# A nanobody against a PDZ domain, one variant at a time

The starting design is a 112-residue nanobody that sits against a helix and neighbouring strands and loops of its target, a PDZ domain-containing protein from an Acidobacteriota bacterium. All structures and outcomes here are model predictions, untested by experiment.

Target sequence: MLGVAGENWSESGMAGVKILEVAENSSAASAGLHMGNVITEMDVAPIHTTDDLAAVLTQRGPGSRVNVTYLFRTNLGWMAKQTSLILARGD

Starting nanobody: EVQLVESGGGLVQAGGSLRLSCVASGITIEGELLAWYRQPPGNERDWVATIFKDLTNYADSVKGRFTVSRDNAKNTLYLQMNSLEPEDTATYYCWDFWRFIWGQGTLVTVSS

Here is the predicted structure of the unmutated complex.
Amino acid sequence: MLGVAGENWSESGMAGVKILEVAENSSAASAGLHMGNVITEMDVAPIHTTDDLAAVLTQRGPGSRVNVTYLFRTNLGWMAKQTSLILARGD
Amino acid sequence: EVQLVESGGGLVQAGGSLRLSCVASGITIEGELLAWYRQPPGNERDWVATIFKDLTNYADSVKGRFTVSRDNAKNTLYLQMNSLEPEDTATYYCWDFWRFIWGQGTLVTVSS
Repeated sequence: MLGVAGENWSESGMAGVKILEVAENSSAASAGLHMGNVITEMDVAPIHTTDDLAAVLTQRGPGSRVNVTYLFRTNLGWMAKQTSLILARGD
Repeated sequence: EVQLVESGGGLVQAGGSLRLSCVASGITIEGELLAWYRQPPGNERDWVATIFKDLTNYADSVKGRFTVSRDNAKNTLYLQMNSLEPEDTATYYCWDFWRFIWGQGTLVTVSS
């Protein structure tokens, strides 16, 4: 369980899943993901759509450690950051 | 309002089978990322199976015995449980990953 709700996002040749909500006490919250961040990669798999993210989450499953690459907005534009987290087994 | 309602639980002898149902309302389950979880008595909720389109994944403890599936026409998620063991005794929940929604659960008791 990652703990994000998101939507397909694209801008200026970039694509990803824009985070709309992060569940409290989730793996995503503990890893520092916030509303407005854009997930673009999980492990080595590019994430262009919510379907891409769902497929990776299904294949990896709870208990797996994943590396997430995401974009965050600054006054200089979008910047990339990578973080590591463990997909929670339960609540 | 989005709701998930589990049913099909009951008492079954070890080695038996049950099929659980999770009927969704307020959403269309086609294309959703859905899962079954279970909570054994006195323990934390634990993952059982996940389904997304044609992709499925299972906890090691249930692999080969349980099958997750869905019927989009009935807006219903299923868990077919075969070769049940006393350790499978739990309240079973369905879960929608994107909406952070649980059902109320259905109790499965497996006796020896």

Numbering runs sequentially along each chain, without an antibody scheme. The binder's CDR2 loop lies along the target helix from Asp51 to Gln59, joined by Leu33 of CDR1. From CDR3, Trp98 reaches the same helix, while Phe100 lies across the target's strands. The framework meets target Met1, Pro62 and Asp91.

Each variant is made from the running best, initially this design, and compared with it. All replacements are in the binder.

## CDR1

What happens with Leu33Val, which shortens a hydrophobic side chain?

Result: It is expected to hurt. Leucine touches target Ala54 and Leu57, whereas valine reaches only Ala54. Binder Phe97 picks up the Leu57 contact, but binder Trp98 shifts its contacts and the Arg45 salt bridge to target Asp91 disappears. Leucine's reach seems to matter.

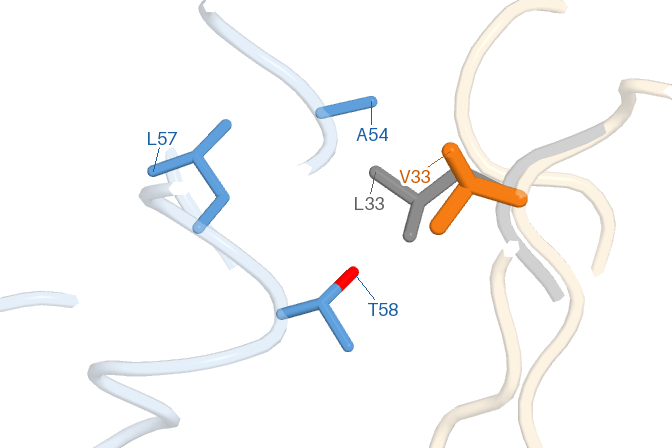
Leu33Val near target Ala54, Leu57 and Thr58, with the old side chain gray, the new one orange and target residues blue. In every panel, a dashed line is a polar contact in that particular model; the text follows the consensus of the predictions, so the two can differ.

And Glu30Asp, which shortens an acidic one?

Result: No real change is expected, so the running best stays. Neither side chain makes lasting contact with the target, and the charge is preserved.

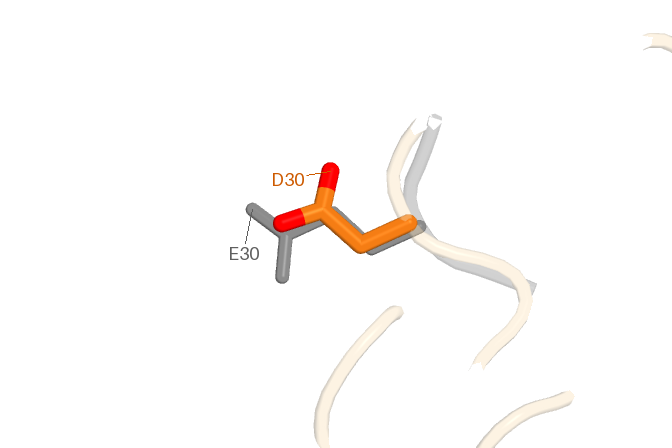
Glu30Asp, with no target residue close enough to draw.

## CDR2 and CDR3

How do Thr50Ser and Phe52Leu in CDR2 fare together with Phe100His in CDR3?

Result: They are expected to hurt badly, and the binder can no longer be placed reliably. Originally, binder Thr50 rests on target Thr58, Phe52 covers target Asp51, Ala54 and Ala55, and Phe100 spans the strands. Each replacement reduces hydrophobic surface, but their effects cannot be separated.

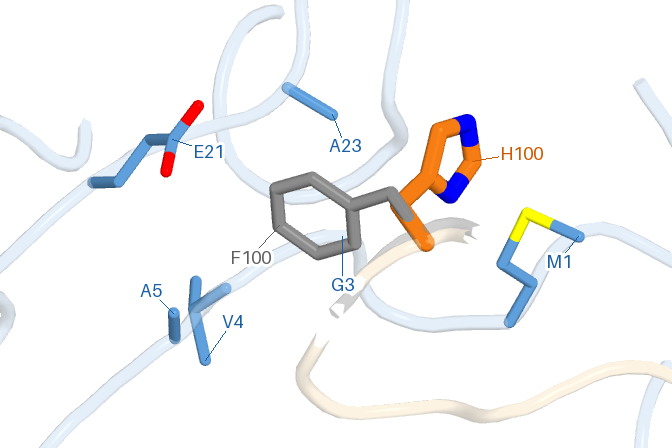
Phe100His overlaid on the earlier pose, near target Gly3, Val4, Ala5, Glu21 and Ala23.

What about larger side chains in CDR2, with Thr50Arg, Phe52Tyr and Leu55Trp?

Result: This set, too, is expected to hurt greatly, leaving the binding position uncertain. All three original residues lie against the helix, with binder Leu55 on target Ala55 and Thr58. Crowding is plausible, though no single replacement can be blamed.

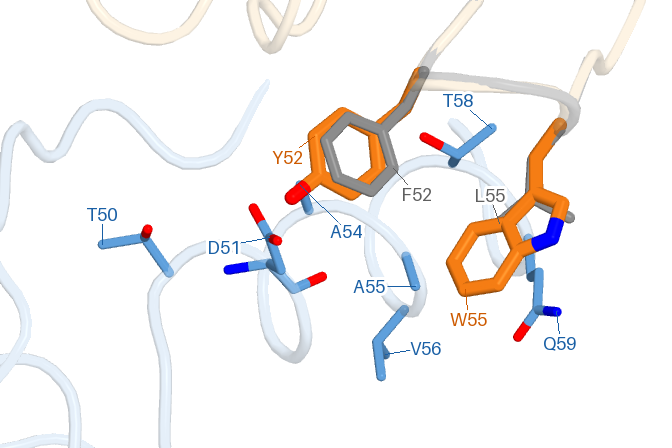
Phe52Tyr and Leu55Trp overlaid on the earlier pose, beside target Asp51, Ala54, Ala55 and Thr58.

What does removing a CDR2 side chain through Asn57Gly do?

Result: The replacement is expected to hurt. Asparagine hydrogen-bonds to the backbone of target Thr58 and Gln59, near the helix's end, whereas glycine only grazes Thr58. The binder's salt bridge to target Asp91 also goes. The asparagine amide probably helps anchor the loop.

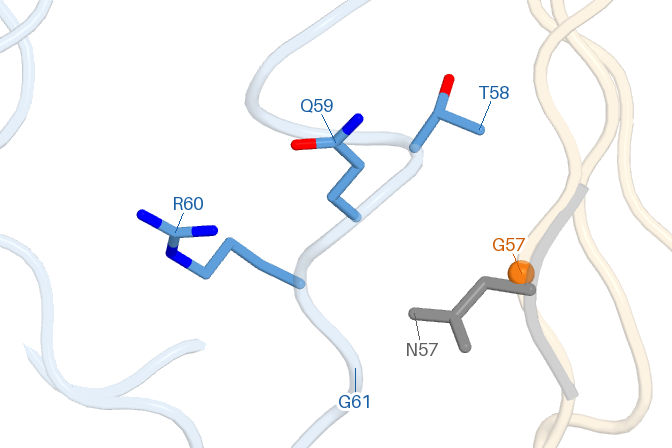
Asn57Gly beside target Thr58, Gln59, Arg60 and Gly61.

How does Phe52Val fare alone?

Result: It is expected to hurt severely, and no dependable pose emerges. The phenylalanine ring covers target Asp51, Ala54 and Ala55. Small alanines leave a flat helix surface that suits a broad ring, and valine is probably too short to cover it.

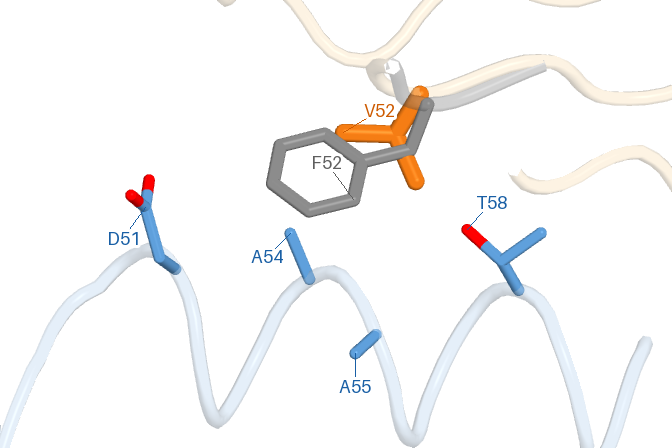
Phe52Val overlaid on the earlier pose, facing target Asp51, Ala54, Ala55 and Thr58.

What comes of combining Thr56Gln, Asn57Gln and Phe100Ile?

Result: Together they are expected to hurt heavily, with no trustworthy placement on the target. Binder Thr56 only brushes target Thr58 to begin with. Glutamine at 57 lengthens the hydrogen-bonding side chain, while isoleucine removes the ring over the strands. Any of these may contribute.

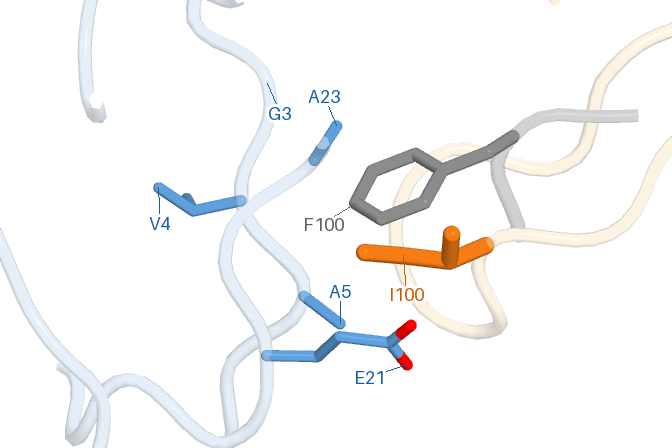
Phe100Ile near target Gly3, Val4, Ala5, Glu21 and Ala23.

And Phe100Ile by itself?

Result: It is expected to hurt, though less than the trio. Isoleucine keeps the contacts with target Val4, Ala5, Glu21 and Ala23 but misses Gly3, and binder Trp98 trades target Val4 for Thr50. A flat ring likely fits better against glycine's exposed backbone. The milder outcome suggests that the CDR2 replacements added to the previous loss.

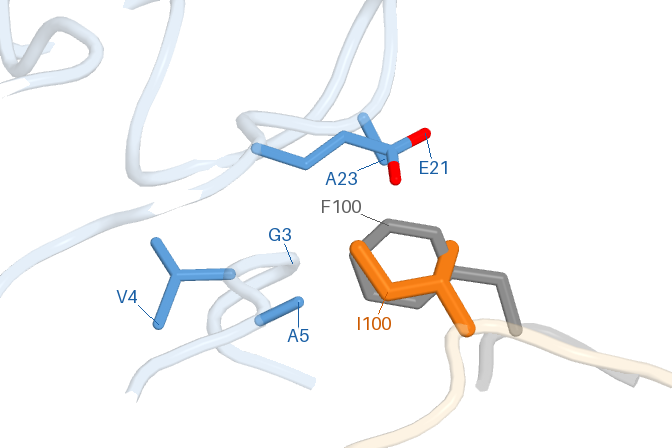
The single replacement Phe100Ile against target Gly3, Val4, Ala5, Glu21 and Ala23.

## The loops around the target helix

What if Leu33Asp puts a charge into CDR1?

Result: Expect it to hurt a great deal. The binder adopts a different pose, with aspartate against target Met1 instead of Ala54 and Leu57. That nonpolar patch probably cannot compensate a carboxylate for the water it would shed.

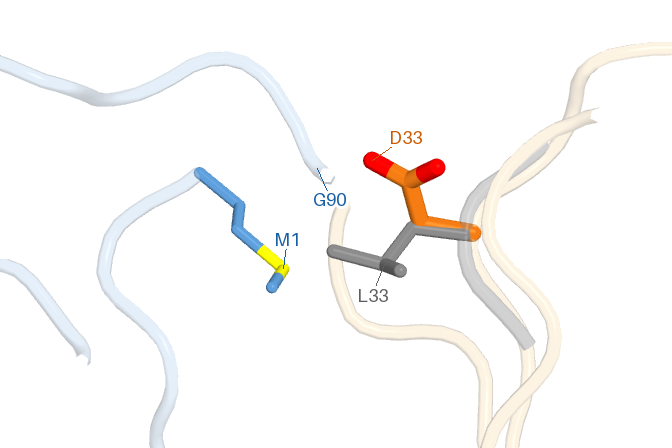
Leu33Asp near target Met1 and Gly90, with the old binder overlaid on the new pose.

How does Asn57Leu, similar in size but nonpolar, compare?

Result: It is expected to hurt sharply. Leucine still lies against target Thr58, but its side chain cannot form hydrogen bonds, and those to the Thr58 and Gln59 backbone vanish. Binder Trp98 again trades target Val4 for Thr50. Filling the space appears insufficient.

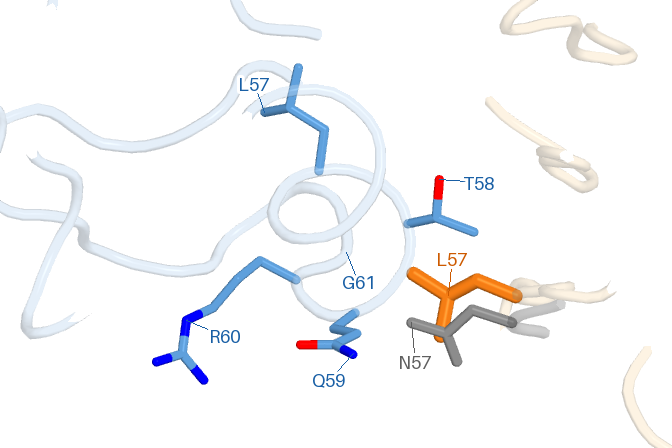
Asn57Leu beside target Thr58, Gln59, Arg60 and Gly61.

What follows from Leu33Ala, Phe52Tyr and Trp98Leu, one replacement in each CDR?

Result: The combination is expected to hurt badly, and the model finds no convincing complex. All three original residues converge on target Ala54, with Trp98 also touching target Val4 and Leu53. Shrinking two of them may hollow out this hydrophobic cluster, though tyrosine's added hydroxyl could also matter.

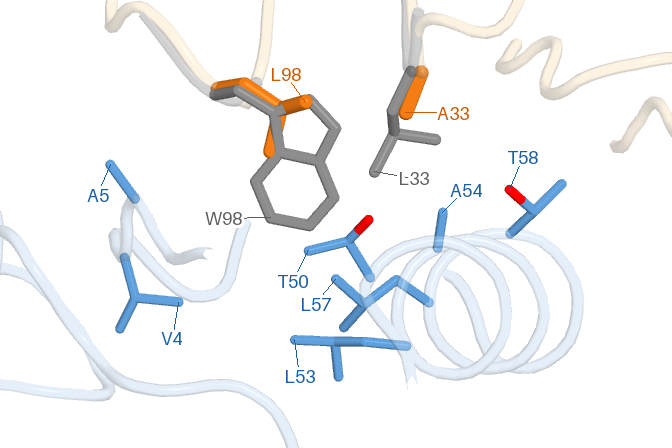
Trp98Leu and Leu33Ala overlaid on the earlier pose, near target Val4, Leu53, Ala54 and Leu57.

How about Ile29Leu, Phe52Tyr and Lys53Asp?

Result: These are expected to hurt greatly, again leaving the pose unresolved. Binder Ile29 has no persistent target contact, but Lys53 forms a salt bridge with target Asp51. Reversing that charge could turn attraction into repulsion. Phe52Tyr is never tried alone, so its share remains unknown.

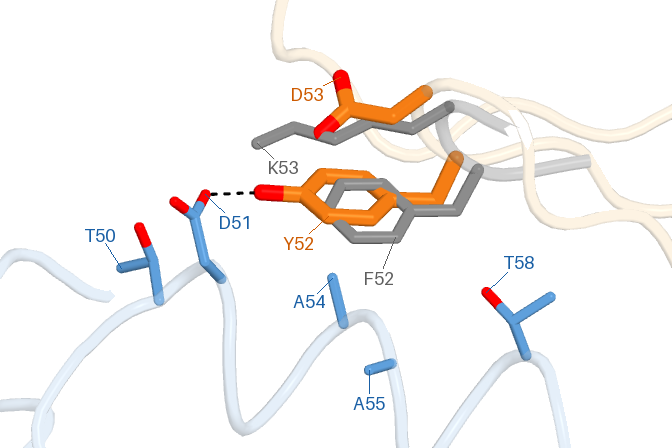
Phe52Tyr and Lys53Asp near target Asp51, Ala54 and Ala55.

## Loop contacts with the target's N-terminus and helix

What do Glu30Ser and Glu32Ser in CDR1 do alongside Phe97Asp in CDR3?

Result: They are expected to help, and this variant becomes the running best. Positions 30 and 32 make no sustained target contact before or after. Phe97 only skims target Met1 and Val4, and aspartate is similarly loose while also brushing Leu2 and Leu57. In the framework, Tyr37 gains contact with target Gly90 and Trp47 with target Arg89, while binder Trp98 swaps target Val4 for Thr50. The binder may settle slightly differently, but no single replacement can take the credit.

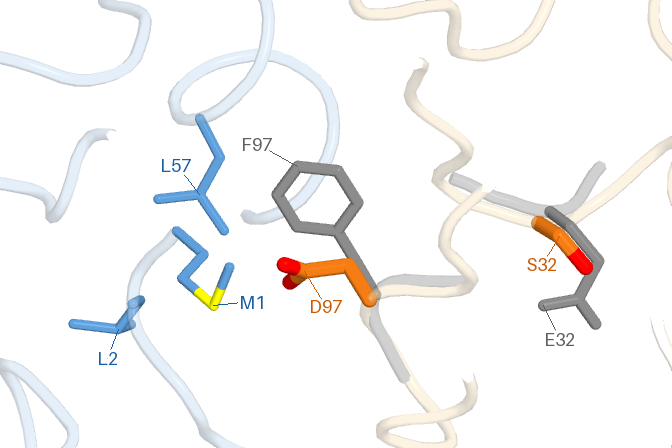
Phe97Asp and Glu32Ser, with target Met1, Leu2 and Leu57.

On this new background, how does the small, polar replacement Asn57Ser fare?

Result: It is expected to hurt severely. Serine keeps the hydrogen bond to the backbone of target Thr58 but loses Gln59, while binder Phe52 gains contact with Thr58. The shorter side chain probably cannot bridge both sites. The contacts do not explain why it costs more than glycine did earlier.

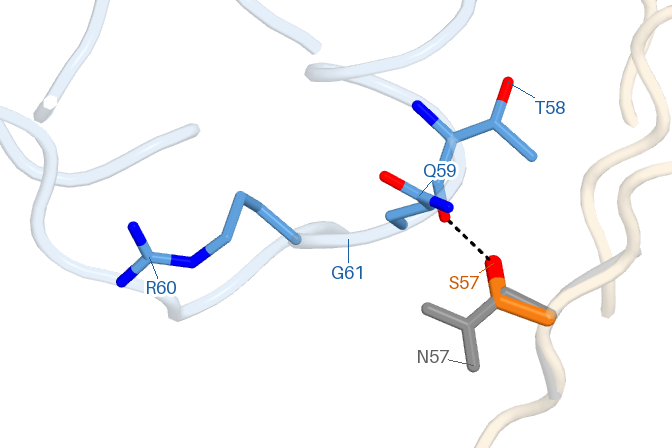
Asn57Ser beside target Thr58, Gln59, Arg60 and Gly61.

What happens when Asp97Glu lengthens the CDR3 acid by one carbon?

Result: This is expected to help, and it is carried forward in the running best. Where aspartate only brushes the target, glutamate rests against Met1 and hydrogen-bonds to the backbone of Leu2 and Gly3. Binder Trp98 gains target Leu57, although Phe52 loses target Ala55. The extra length likely brings the carboxylate within reach of backbone NH groups.

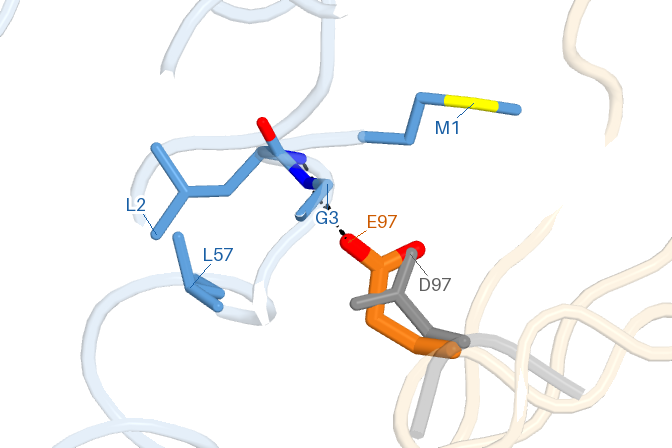
Asp97Glu beside target Met1, Leu2, Gly3 and Leu57.

What about a long, positively charged side chain, with Asn57Arg?

Result: It is expected to hurt, and is not kept. Arginine lies along target Thr58, Gln59 and Arg60, and the backbone hydrogen bonds move from Thr58 and Gln59 to Gln59 and Arg60. Broader contact does not bring improvement, perhaps because the Thr58 bond is lost or a flexible side chain is costly to pin down.

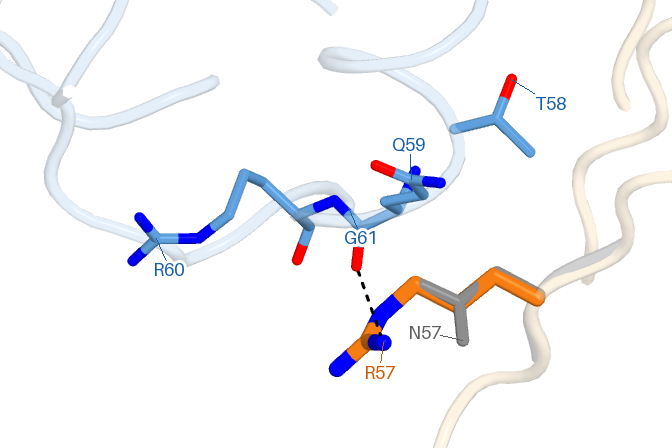
Asn57Arg beside target Thr58, Gln59, Arg60 and Gly61.

How do Thr50Lys, Leu55Ile and Thr56Ser work together in CDR2?

Result: They are expected to hurt greatly. Lysine keeps the contact with target Thr58 and adds hydrogen bonds to the backbone of target Leu57 and Arg60. Positions 55 and 56 keep their partners. However, binder Asn57 no longer rests against Thr58, and binder Trp47 loses a backbone hydrogen bond with target Arg89. Lysine may displace its neighbours, but this variant does not isolate it.

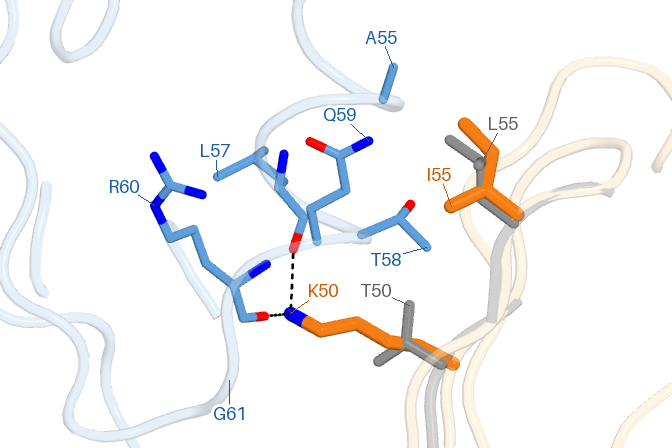
Leu55Ile and Thr50Lys near target Ala55, Leu57, Thr58 and Arg60.

## The whole interface

The overall best carries Glu30Ser, Glu32Ser and Phe97Glu, the last reached through aspartate. It is predicted to be far better than the starting design, with a confidently modelled interface.

Final nanobody: EVQLVESGGGLVQAGGSLRLSCVASGITISGSLLAWYRQPPGNERDWVATIFKDLTNYADSVKGRFTVSRDNAKNTLYLQMNSLEPEDTATYYCWDEWRFIWGQGTLVTVSS

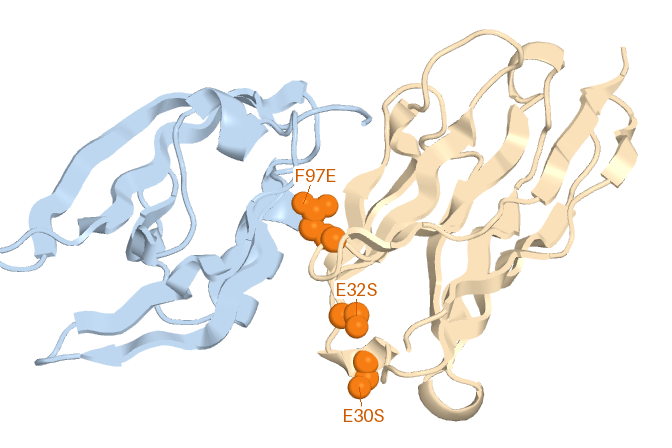
The final complex, with the target pale blue, the binder pale orange and the side chains that differ from the start shown as orange spheres.

## What this target wants from a binder

Along the target helix, the predictions favor hydrophobic side chains with enough reach: leucine at binder position 33 against Ala54 and Leu57, and phenylalanine at 52 over Asp51 and Ala54. Over the strands, they favor phenylalanine at 100.

At exposed target backbone, they favor polar side chains of a particular length. Binder Asn57 bonds to Thr58 and Gln59, and outperforms glycine, serine, leucine and arginine. Binder Glu97 reaches Leu2 and Gly3 better than aspartate does.

Binder Thr50, Leu55 and Trp98 also contact the helix, and Lys53 pairs with target Asp51. These are sensible to keep, although they are only ever replaced in combinations. The framework completes the modelled interface, with salt bridges from Arg45 to target Asp91 and from Asp46 to target Arg89, and a backbone hydrogen bond from Trp47 to Arg89.

The predictions argue against shrinking the hydrophobic contacts, placing an acid at 33, or crowding CDR2 with larger residues. They favor a snug fit to the helix, flanked by well-placed hydrogen bonds to the target's backbone.